# Designing a minibinder against a histidine phosphatase family protein

The site on this histidine phosphatase family protein posed a problem of mixed chemistry. Its helical surface set leucines and alanine among lysine, aspartate and arginines, so a binder had to cover nonpolar groups while accommodating the charges beside them.

Target sequence: MRLMLIRHGQTPANVAGSLDTFLPGPGLTELGTRQAEALIGELAGENVQAVFASEATRAQLTAAPIAAARALGVEVLPGVFEVQAGALERRTDKTSVLAYLDVLRQWRDGDLDAATPGGEDGHQMMTRVDAAVREICARGLECAVLVSHGALIRTWAGWRCPQVDQLGATPLENTGIVILDGDQSTGWRLVSWSDHPAGGLEDDQPETPEADPTGAG

Starting minibinder, 63 residues: MKITDEELRLIIVALRYMGGIDTEEYRKKNEDVDYEKAEKLVHRFFTEEEIKESAEFYKEQNL

The two are predicted to dock like this:
Amino acid sequence: MRLMLIRHGQTPANVAGSLDTFLPGPGLTELGTRQAEALIGELAGENVQAVFASEATRAQLTAAPIAAARALGVEVLPGVFEVQAGALERRTDKTSVLAYLDVLRQWRDGDLDAATPGGEDGHQMMTRVDAAVREICARGLECAVLVSHGALIRTWAGWRCPQVDQLGATPLENTGIVILDGDQSTGWRLVSWSDHPAGGLEDDQPETPEADPTGAG
Amino acid sequence: MKITDEELRLIIVALRYMGGIDTEEYRKKNEDVDYEKAEKLVHRFFTEEEIKESAEFYKEQNL
Repeated sequence: MRLMLIRHGQTPANVAGSLDTFLPGPGLTELGTRQAEALIGELAGENVQAVFASEATRAQLTAAPIAAARALGVEVLPGVFEVQAGALERRTDKTSVLAYLDVLRQWRDGDLDAATPGGEDGHQMMTRVDAAVREICARGLECAVLVSHGALIRTWAGWRCPQVDQLGATPLENTGIVILDGDQSTGWRLVSWSDHPAGGLEDDQPETPEADPTGAG
Repeated sequence: MKITDEELRLIIVALRYMGGIDTEEYRKKNEDVDYEKAEKLVHRFFTEEEIKESAEFYKEQNL
């Protein structure tokens, strides 16, 4: 199958540089709404048969224009919410942001026992995401969209797709798109990694890790 | 500005070392690190006050 992984559109927490991982979370900014709408054009060449979103409000709002343009509903899929920040939730300070990113780095290095205080470890994260992807694969679809989160997509795709692991520190901006072909049994092949916002709808914020912690490369 | 995984590791290792909160066990796990390079990298992003605050953070969070 083709699986299209999309990071949700911009939120107020992204603008603030906040570690915002709890459910349901905020909605989209005005820019984030325009980014979500621009996905209609970005996906026009794809035969999307289903649109999934995480339990987060921002993911469901990003999925809605794509689904509506195809006369599809948004299907909420458990277990594809963002990598949990735990005790670091809603922090914006440089040290907290780098500590969150360092847990993700440790997972990429093979230390799946790493976690923020009160957060999840790499085993827990991979288990919930693998179960959700298995559910999508069980539908027998040729092409599906999953709107999820920056840290989740980069980490899971890095573990399950060798070509993604070889890309290294490739960022994924709001409404960035990762296209994989395959399934959970045969493995995943990277088709493309589009890291820029849909429609070129970029913000003017400084490009530092603390400015967009879940999208940082 | 983008930070690579290696640069991120260097920053974290150096912050703990410069804060005086690394253990002998931690140093052994990271003995391959070029600490001079790592400290220079920290000074690009952190003030002396922020370095001190980061040490307190790591100790408080038991990281």

All structures and outcomes described here were model predictions, not experimental results. Every swap was made in the binder, and each round began from the best design so far.

## Round 1

The glutamate 50 to aspartate variant was compared with the starting design, and its binding was predicted to be worse. In the binder's fourth helix, Asp50 kept the salt bridge to target Lys94 and also packed against it. The shorter side chain may have strained that pairing, but the contacts alone did not explain the decline. Glu50 stayed.

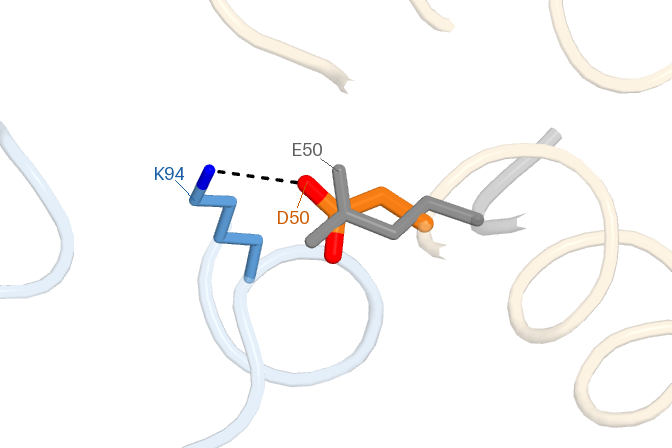
Glutamate 50 to aspartate beside target Lys94, with the old side chain gray, the new one orange and the target blue. Each close-up shows one of several predicted models, with close polar atoms joined by dashes; the discussion ignores those that don't recur across predictions.

## Round 2

After methionine 1 to leucine, isoleucine 12 to valine and leucine 63 to aspartate, the modelled interface was plausibly as stable as before. Leu1, like methionine, only grazed the target loop around Pro209, and Val12 preserved the first helix's packing against target Leu98 and Asp102. The terminal Asp63 let go of target Pro117, while new contacts, including a salt bridge from binder Lys29 to target Asp111, may have compensated. The starting design was kept.

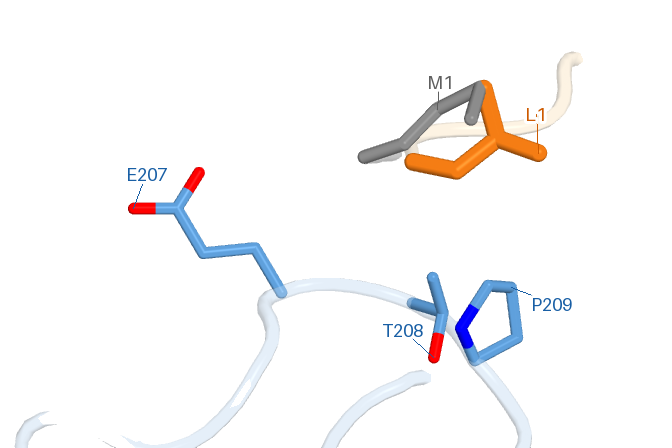
Methionine 1 to leucine, with target Glu207, Thr208 and Pro209.

## Round 3

Leucine 8 to threonine, isoleucine 12 to valine and tyrosine 58 to phenylalanine were assessed together, and the binder was predicted to outperform the starting design. In the first helix, the smaller Thr8 retained target Leu101 and Asp102 but gave up Leu98 and Arg105, while Val12 kept isoleucine's partners. In the fourth helix, Tyr58 had only brushed the target, whereas Phe58 packed against its Leu98 and Ala99.

Binder Met1, Ile3 and Ile11 also settled against target Lys94, Leu101 and Leu98, respectively. Less bulk and a less polar ring may have allowed a closer fit, although no single swap could be credited. All three were carried forward.

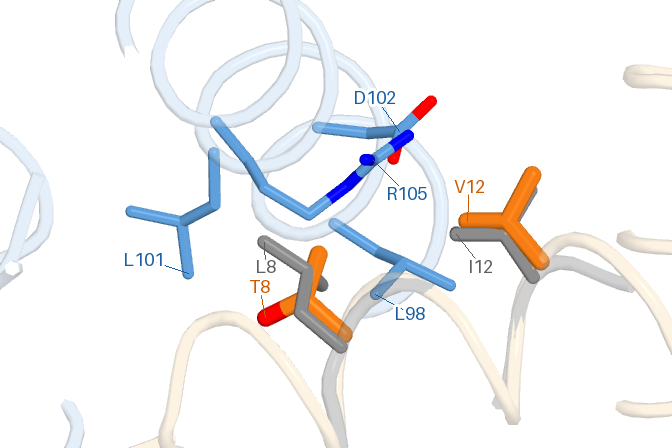
Leucine 8 to threonine and isoleucine 12 to valine, with target Leu98, Leu101, Asp102 and Arg105.

## Round 4

Per the model, leucine 15 to valine, phenylalanine 45 to serine and glutamine 61 to valine probably impaired recognition severely. Binder position 15 remained marginal, and Ser45 kept the backbone hydrogen bond to target Lys94. Val61 met target Ala87 instead of Pro117, while binder Phe57 left target Thr95 and Ala99 for Arg91, suggesting that the fourth helix had slipped. The swaps were discarded.

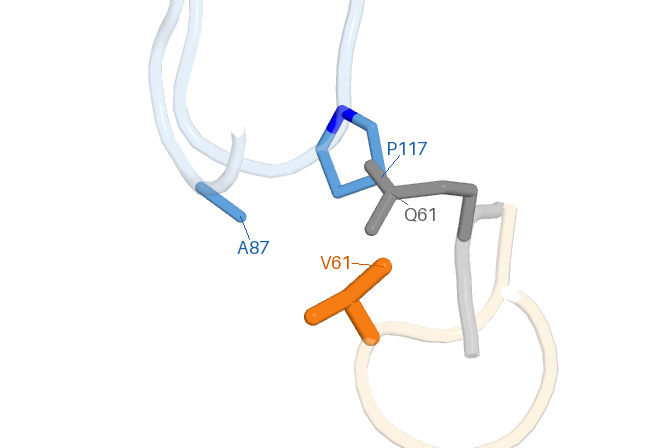
Glutamine 61 to valine near target Ala87 and Pro117, with the old binder laid onto the new pose.

## Round 5

Lysine 2 to alanine, isoleucine 3 to phenylalanine and lysine 29 to glycine gave a binder expected to be far looser than the best design so far. Position 2 stayed peripheral, but Phe3 lay against target Leu98 instead of Leu101, and binder Phe58 lost its packing, possibly through crowding. Gly29 removed a salt bridge to target Asp111 and may have loosened the second helix. None was retained.

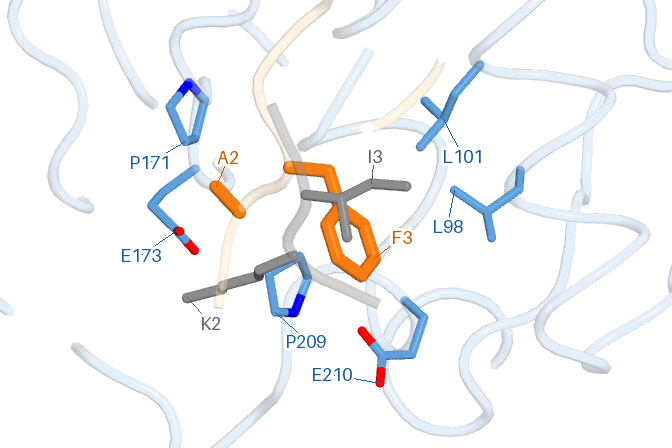
Isoleucine 3 to phenylalanine and lysine 2 to alanine, with target residues including Leu98, Leu101, Glu173 and Pro209.

## Round 6

The variant with lysine 2 to asparagine, threonine 8 to leucine and alanine 55 to valine was judged worse in predicted binding than the best design so far. Neither Asn2 nor Val55 held a steady contact. Leu8 regained target Leu98, but binder Ile11 and Val12 lost it, and Ile3 left target Leu101. The larger residue may have displaced its neighbours, and the variant was dropped.

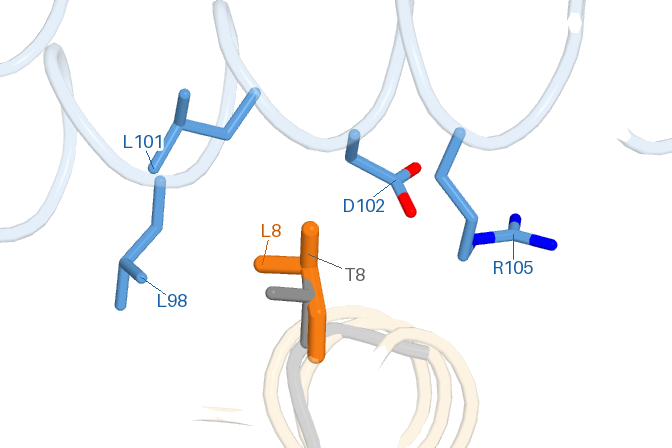
Threonine 8 to leucine, with target Leu98, Leu101, Asp102 and Arg105.

## Round 7

With methionine 1 to glutamine, the computed interface was plausibly less stable. Met1 had rested against target Lys94, perhaps along its hydrocarbon stem, whereas the polar Gln1 found no lasting partner. Binder Ile3 and Phe58 also lost their packing, suggesting that the terminus helped seat other residues. Methionine was kept.

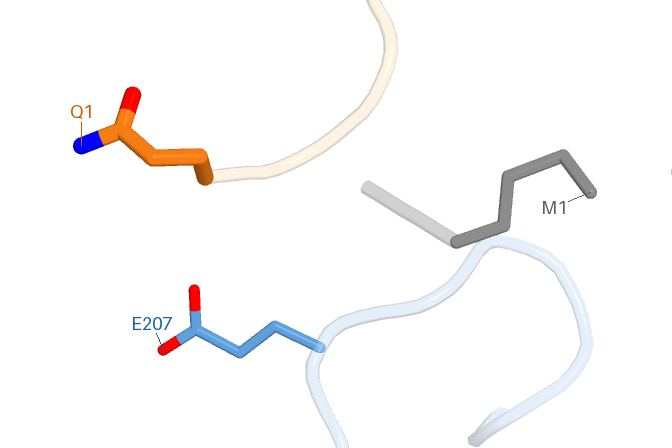
Methionine 1 to glutamine and target Glu207, with the old binder superimposed on the new pose.

## Round 8

With isoleucine 3 to methionine, valine 12 to serine and serine 54 to glutamine, the binder was predicted to underperform the best design so far by a wide margin. Previously, Ile3 had touched target Leu101, Val12 had covered Leu98 and Asp102, and Ser54 had hydrogen-bonded to Thr95. The variant could not be placed reliably, so lost nonpolar packing or crowding at position 54 remained conjecture. It was set aside.

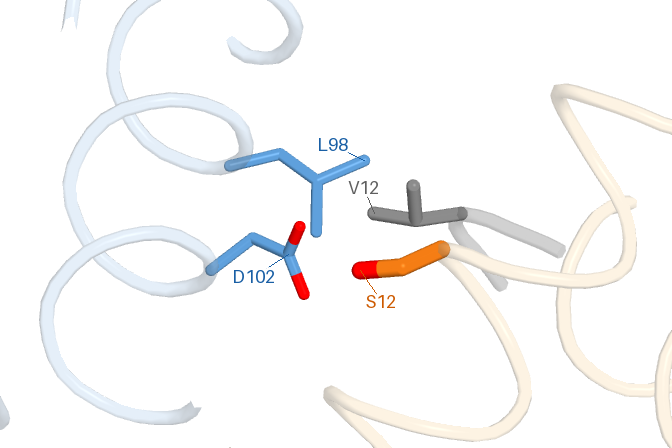
Valine 12 to serine near target Leu98 and Asp102, with the variant laid onto the earlier design's pose.

## Round 9

According to the model, aspartate 5 to glutamate, phenylalanine 57 to glutamate and phenylalanine 58 to tyrosine probably weakened recognition greatly. Glu5 preserved the salt bridge to target Arg108. Glu57 traded packing against target Leu88, Thr95 and Ala99 for a salt bridge to Arg91, close to the like-charged Asp93. Tyr58 shifted from target Leu98 and Ala99 to Thr95. The new ion pair apparently could not replace the nonpolar cover, and the swaps were rejected.

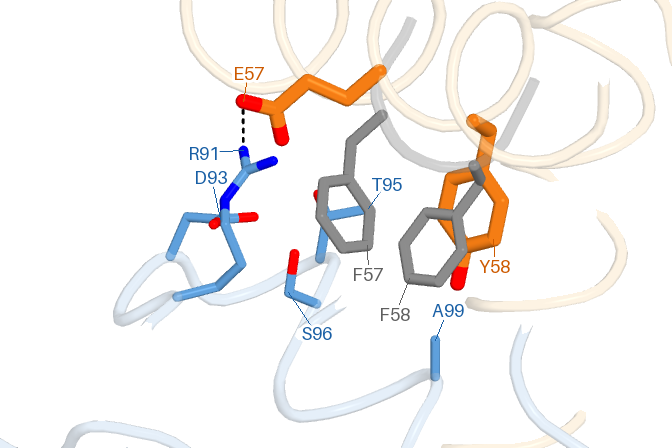
Phenylalanine 57 to glutamate and phenylalanine 58 to tyrosine near target Arg91, Asp93, Thr95 and Ala99, with the old binder overlaid on the new pose.

## Round 10

Aspartate 5 to valine, valine 12 to serine and phenylalanine 45 to leucine produced a far looser predicted binder than the best design so far. Uncharged Val5 lost the salt bridge to target Arg108, and Ser12 only skimmed target Leu98 and Asp102. Either loss could have contributed, while Leu45 maintained the backbone hydrogen bond to target Lys94. Nothing was carried forward.

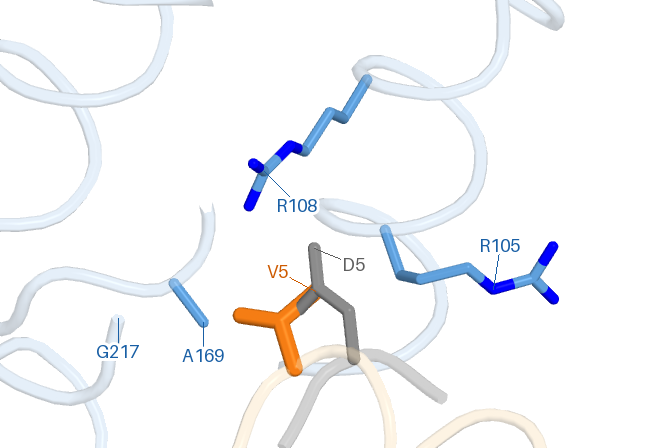
Aspartate 5 to valine, with target Arg105, Arg108, Ala169 and Gly217.

## Round 11

The serine 54 to alanine variant was compared with the best design so far, and its predicted binding was better. This fourth-helix position lost its hydrogen bond to target Thr95 but still packed there. Alanine favours helices and has no hydroxyl to strip of water, which may have outweighed the lost bond. Ala54 was adopted.

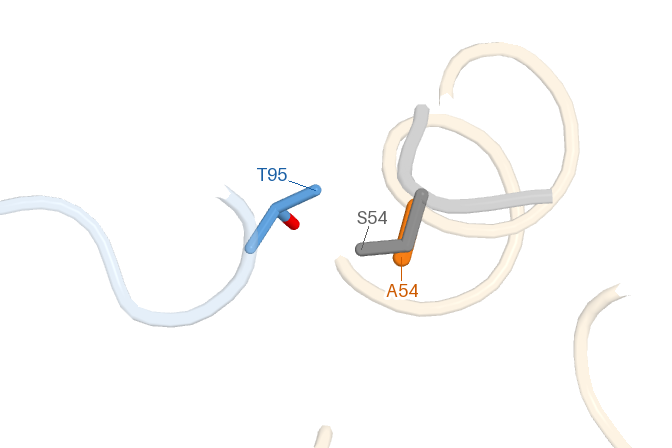
Serine 54 to alanine beside target Thr95.

## Round 12

Following threonine 8 to valine, arginine 9 to lysine and glutamine 61 to methionine, the modelled interface was plausibly less stable. Val8 lost contact with target Arg105, and Lys9 left a positive charge beside that arginine. Met61 added target Ala99, but binder Met1 and Ile3 withdrew from target Lys94 and Leu101, perhaps outweighing that gain. The swaps were not kept.

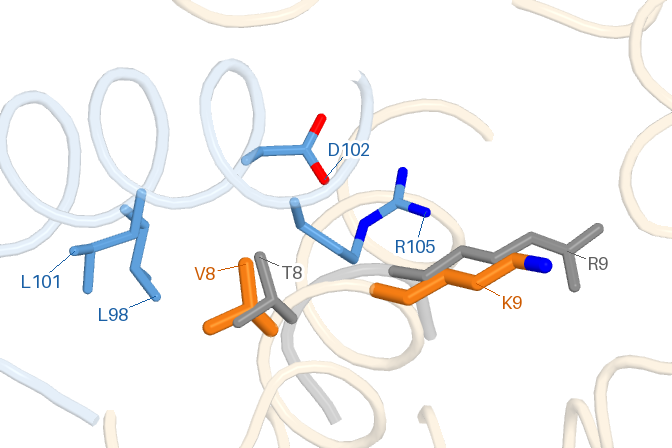
Threonine 8 to valine and arginine 9 to lysine, with target Leu98, Leu101, Asp102 and Arg105.

## Round 13

Aspartate 5 to glutamate, arginine 9 to glutamate and phenylalanine 58 to tyrosine were assessed, and the binder was predicted to fall far short of the best design so far. Asp5 had paired with target Arg108, Arg9 had sat beside Arg105, and Phe58 had covered Leu98 and Ala99. Reversing the charge at position 9 might in principle have relieved repulsion, but no dependable bound arrangement emerged to explain the result. The variant was discarded.

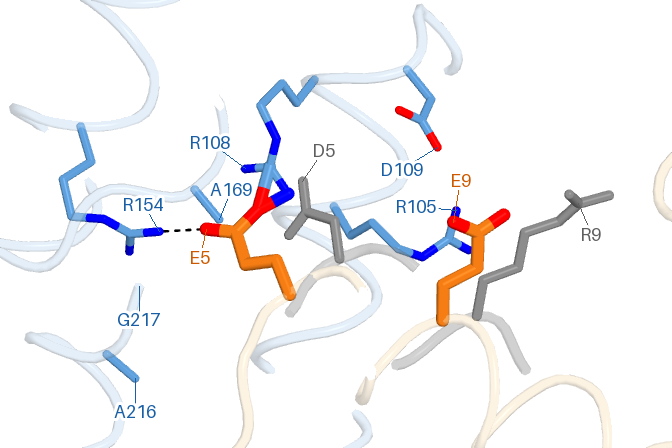
Aspartate 5 to glutamate and arginine 9 to glutamate, with target residues including Arg105, Arg108 and Asp109.

## Round 14

Per the model, glutamate 25 to alanine, phenylalanine 45 to tyrosine and phenylalanine 57 to tyrosine probably enhanced recognition. Position 25, in the second helix, made no steady target contact before or after. Tyr45, in the third, kept the backbone hydrogen bond to target Lys94, and Tyr57 still covered target Leu88, Thr95 and Ala99. These unchanged contacts left the gain unexplained. All three swaps were adopted.

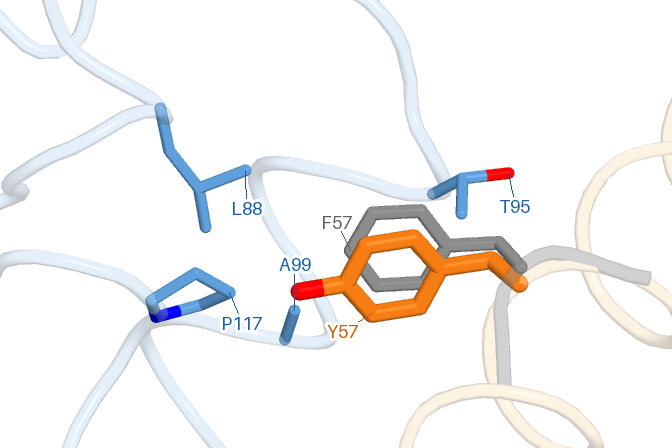
Phenylalanine 57 to tyrosine, with target Leu88, Thr95, Ala99 and Pro117.

## Round 15

Lysine 2 to glutamine, isoleucine 3 to arginine and glutamate 50 to glutamine yielded a binder computed to be far looser than the best design so far. Lys2 had been peripheral, but Arg3 put a charge where isoleucine had met target Leu101, and Gln50 removed the charge paired with target Lys94. Without a reliable placement, both explanations remained tentative. The swaps were dropped.

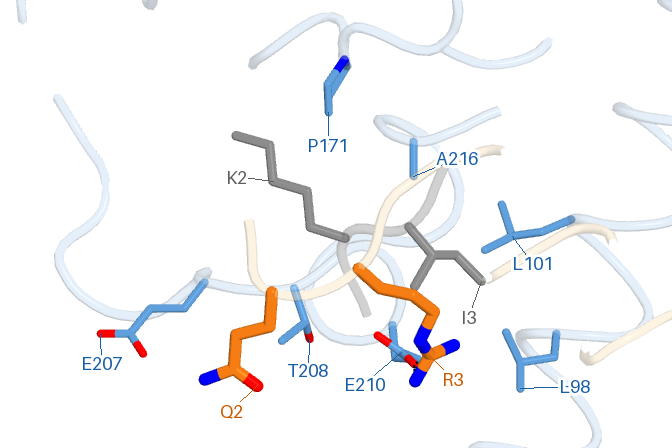
Isoleucine 3 to arginine and lysine 2 to glutamine, with target residues including Leu98, Leu101 and Pro171.

## The resulting design

The overall best came from round 14 and was predicted to bind far better than the start, with a confidently modelled interface. It carried Thr8, Val12, Ala25, Tyr45, Ala54, Tyr57 and Phe58.

Final sequence: MKITDEETRLIVVALRYMGGIDTEAYRKKNEDVDYEKAEKLVHRYFTEEEIKEAAEYFKEQNL

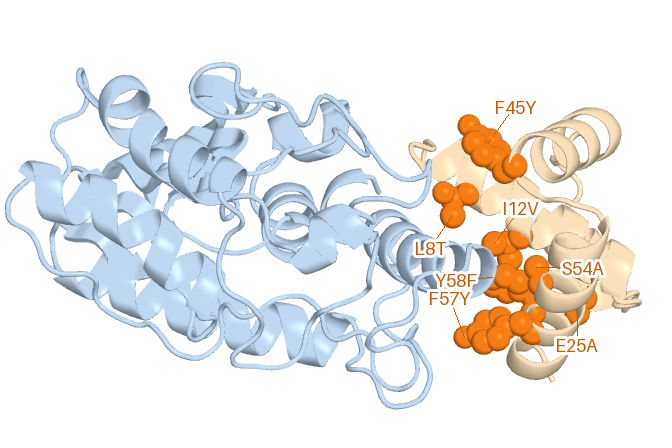
The final complex, with the target pale blue, the binder pale orange and side chains differing from the start as orange spheres.

## What the target wanted from a binder

The predictions favoured nonpolar cover over target Leu98, Ala99 and Leu101, supplied by binder Ile3, Ile11, Val12, Phe46 and Phe58, with an aromatic ring at position 57 reaching target Leu88 and Thr95. Compact residues suited binder positions 8 and 54, although only alanine 54 showed its benefit in isolation. Binder Asp5 and Glu50 paired with target Arg108 and Lys94, and that lysine also met binder Met1 and the backbone of position 45.

Single swaps argued against aspartate at binder position 50 and glutamine at 1. Less directly, combined swaps argued against replacing Ile3, placing leucine or valine at 8, serine at 12, glutamate at 57 or tyrosine at 58, and neutralising Asp5 or Glu50. Overall, the predictions favoured a close nonpolar fit flanked by those two salt bridges.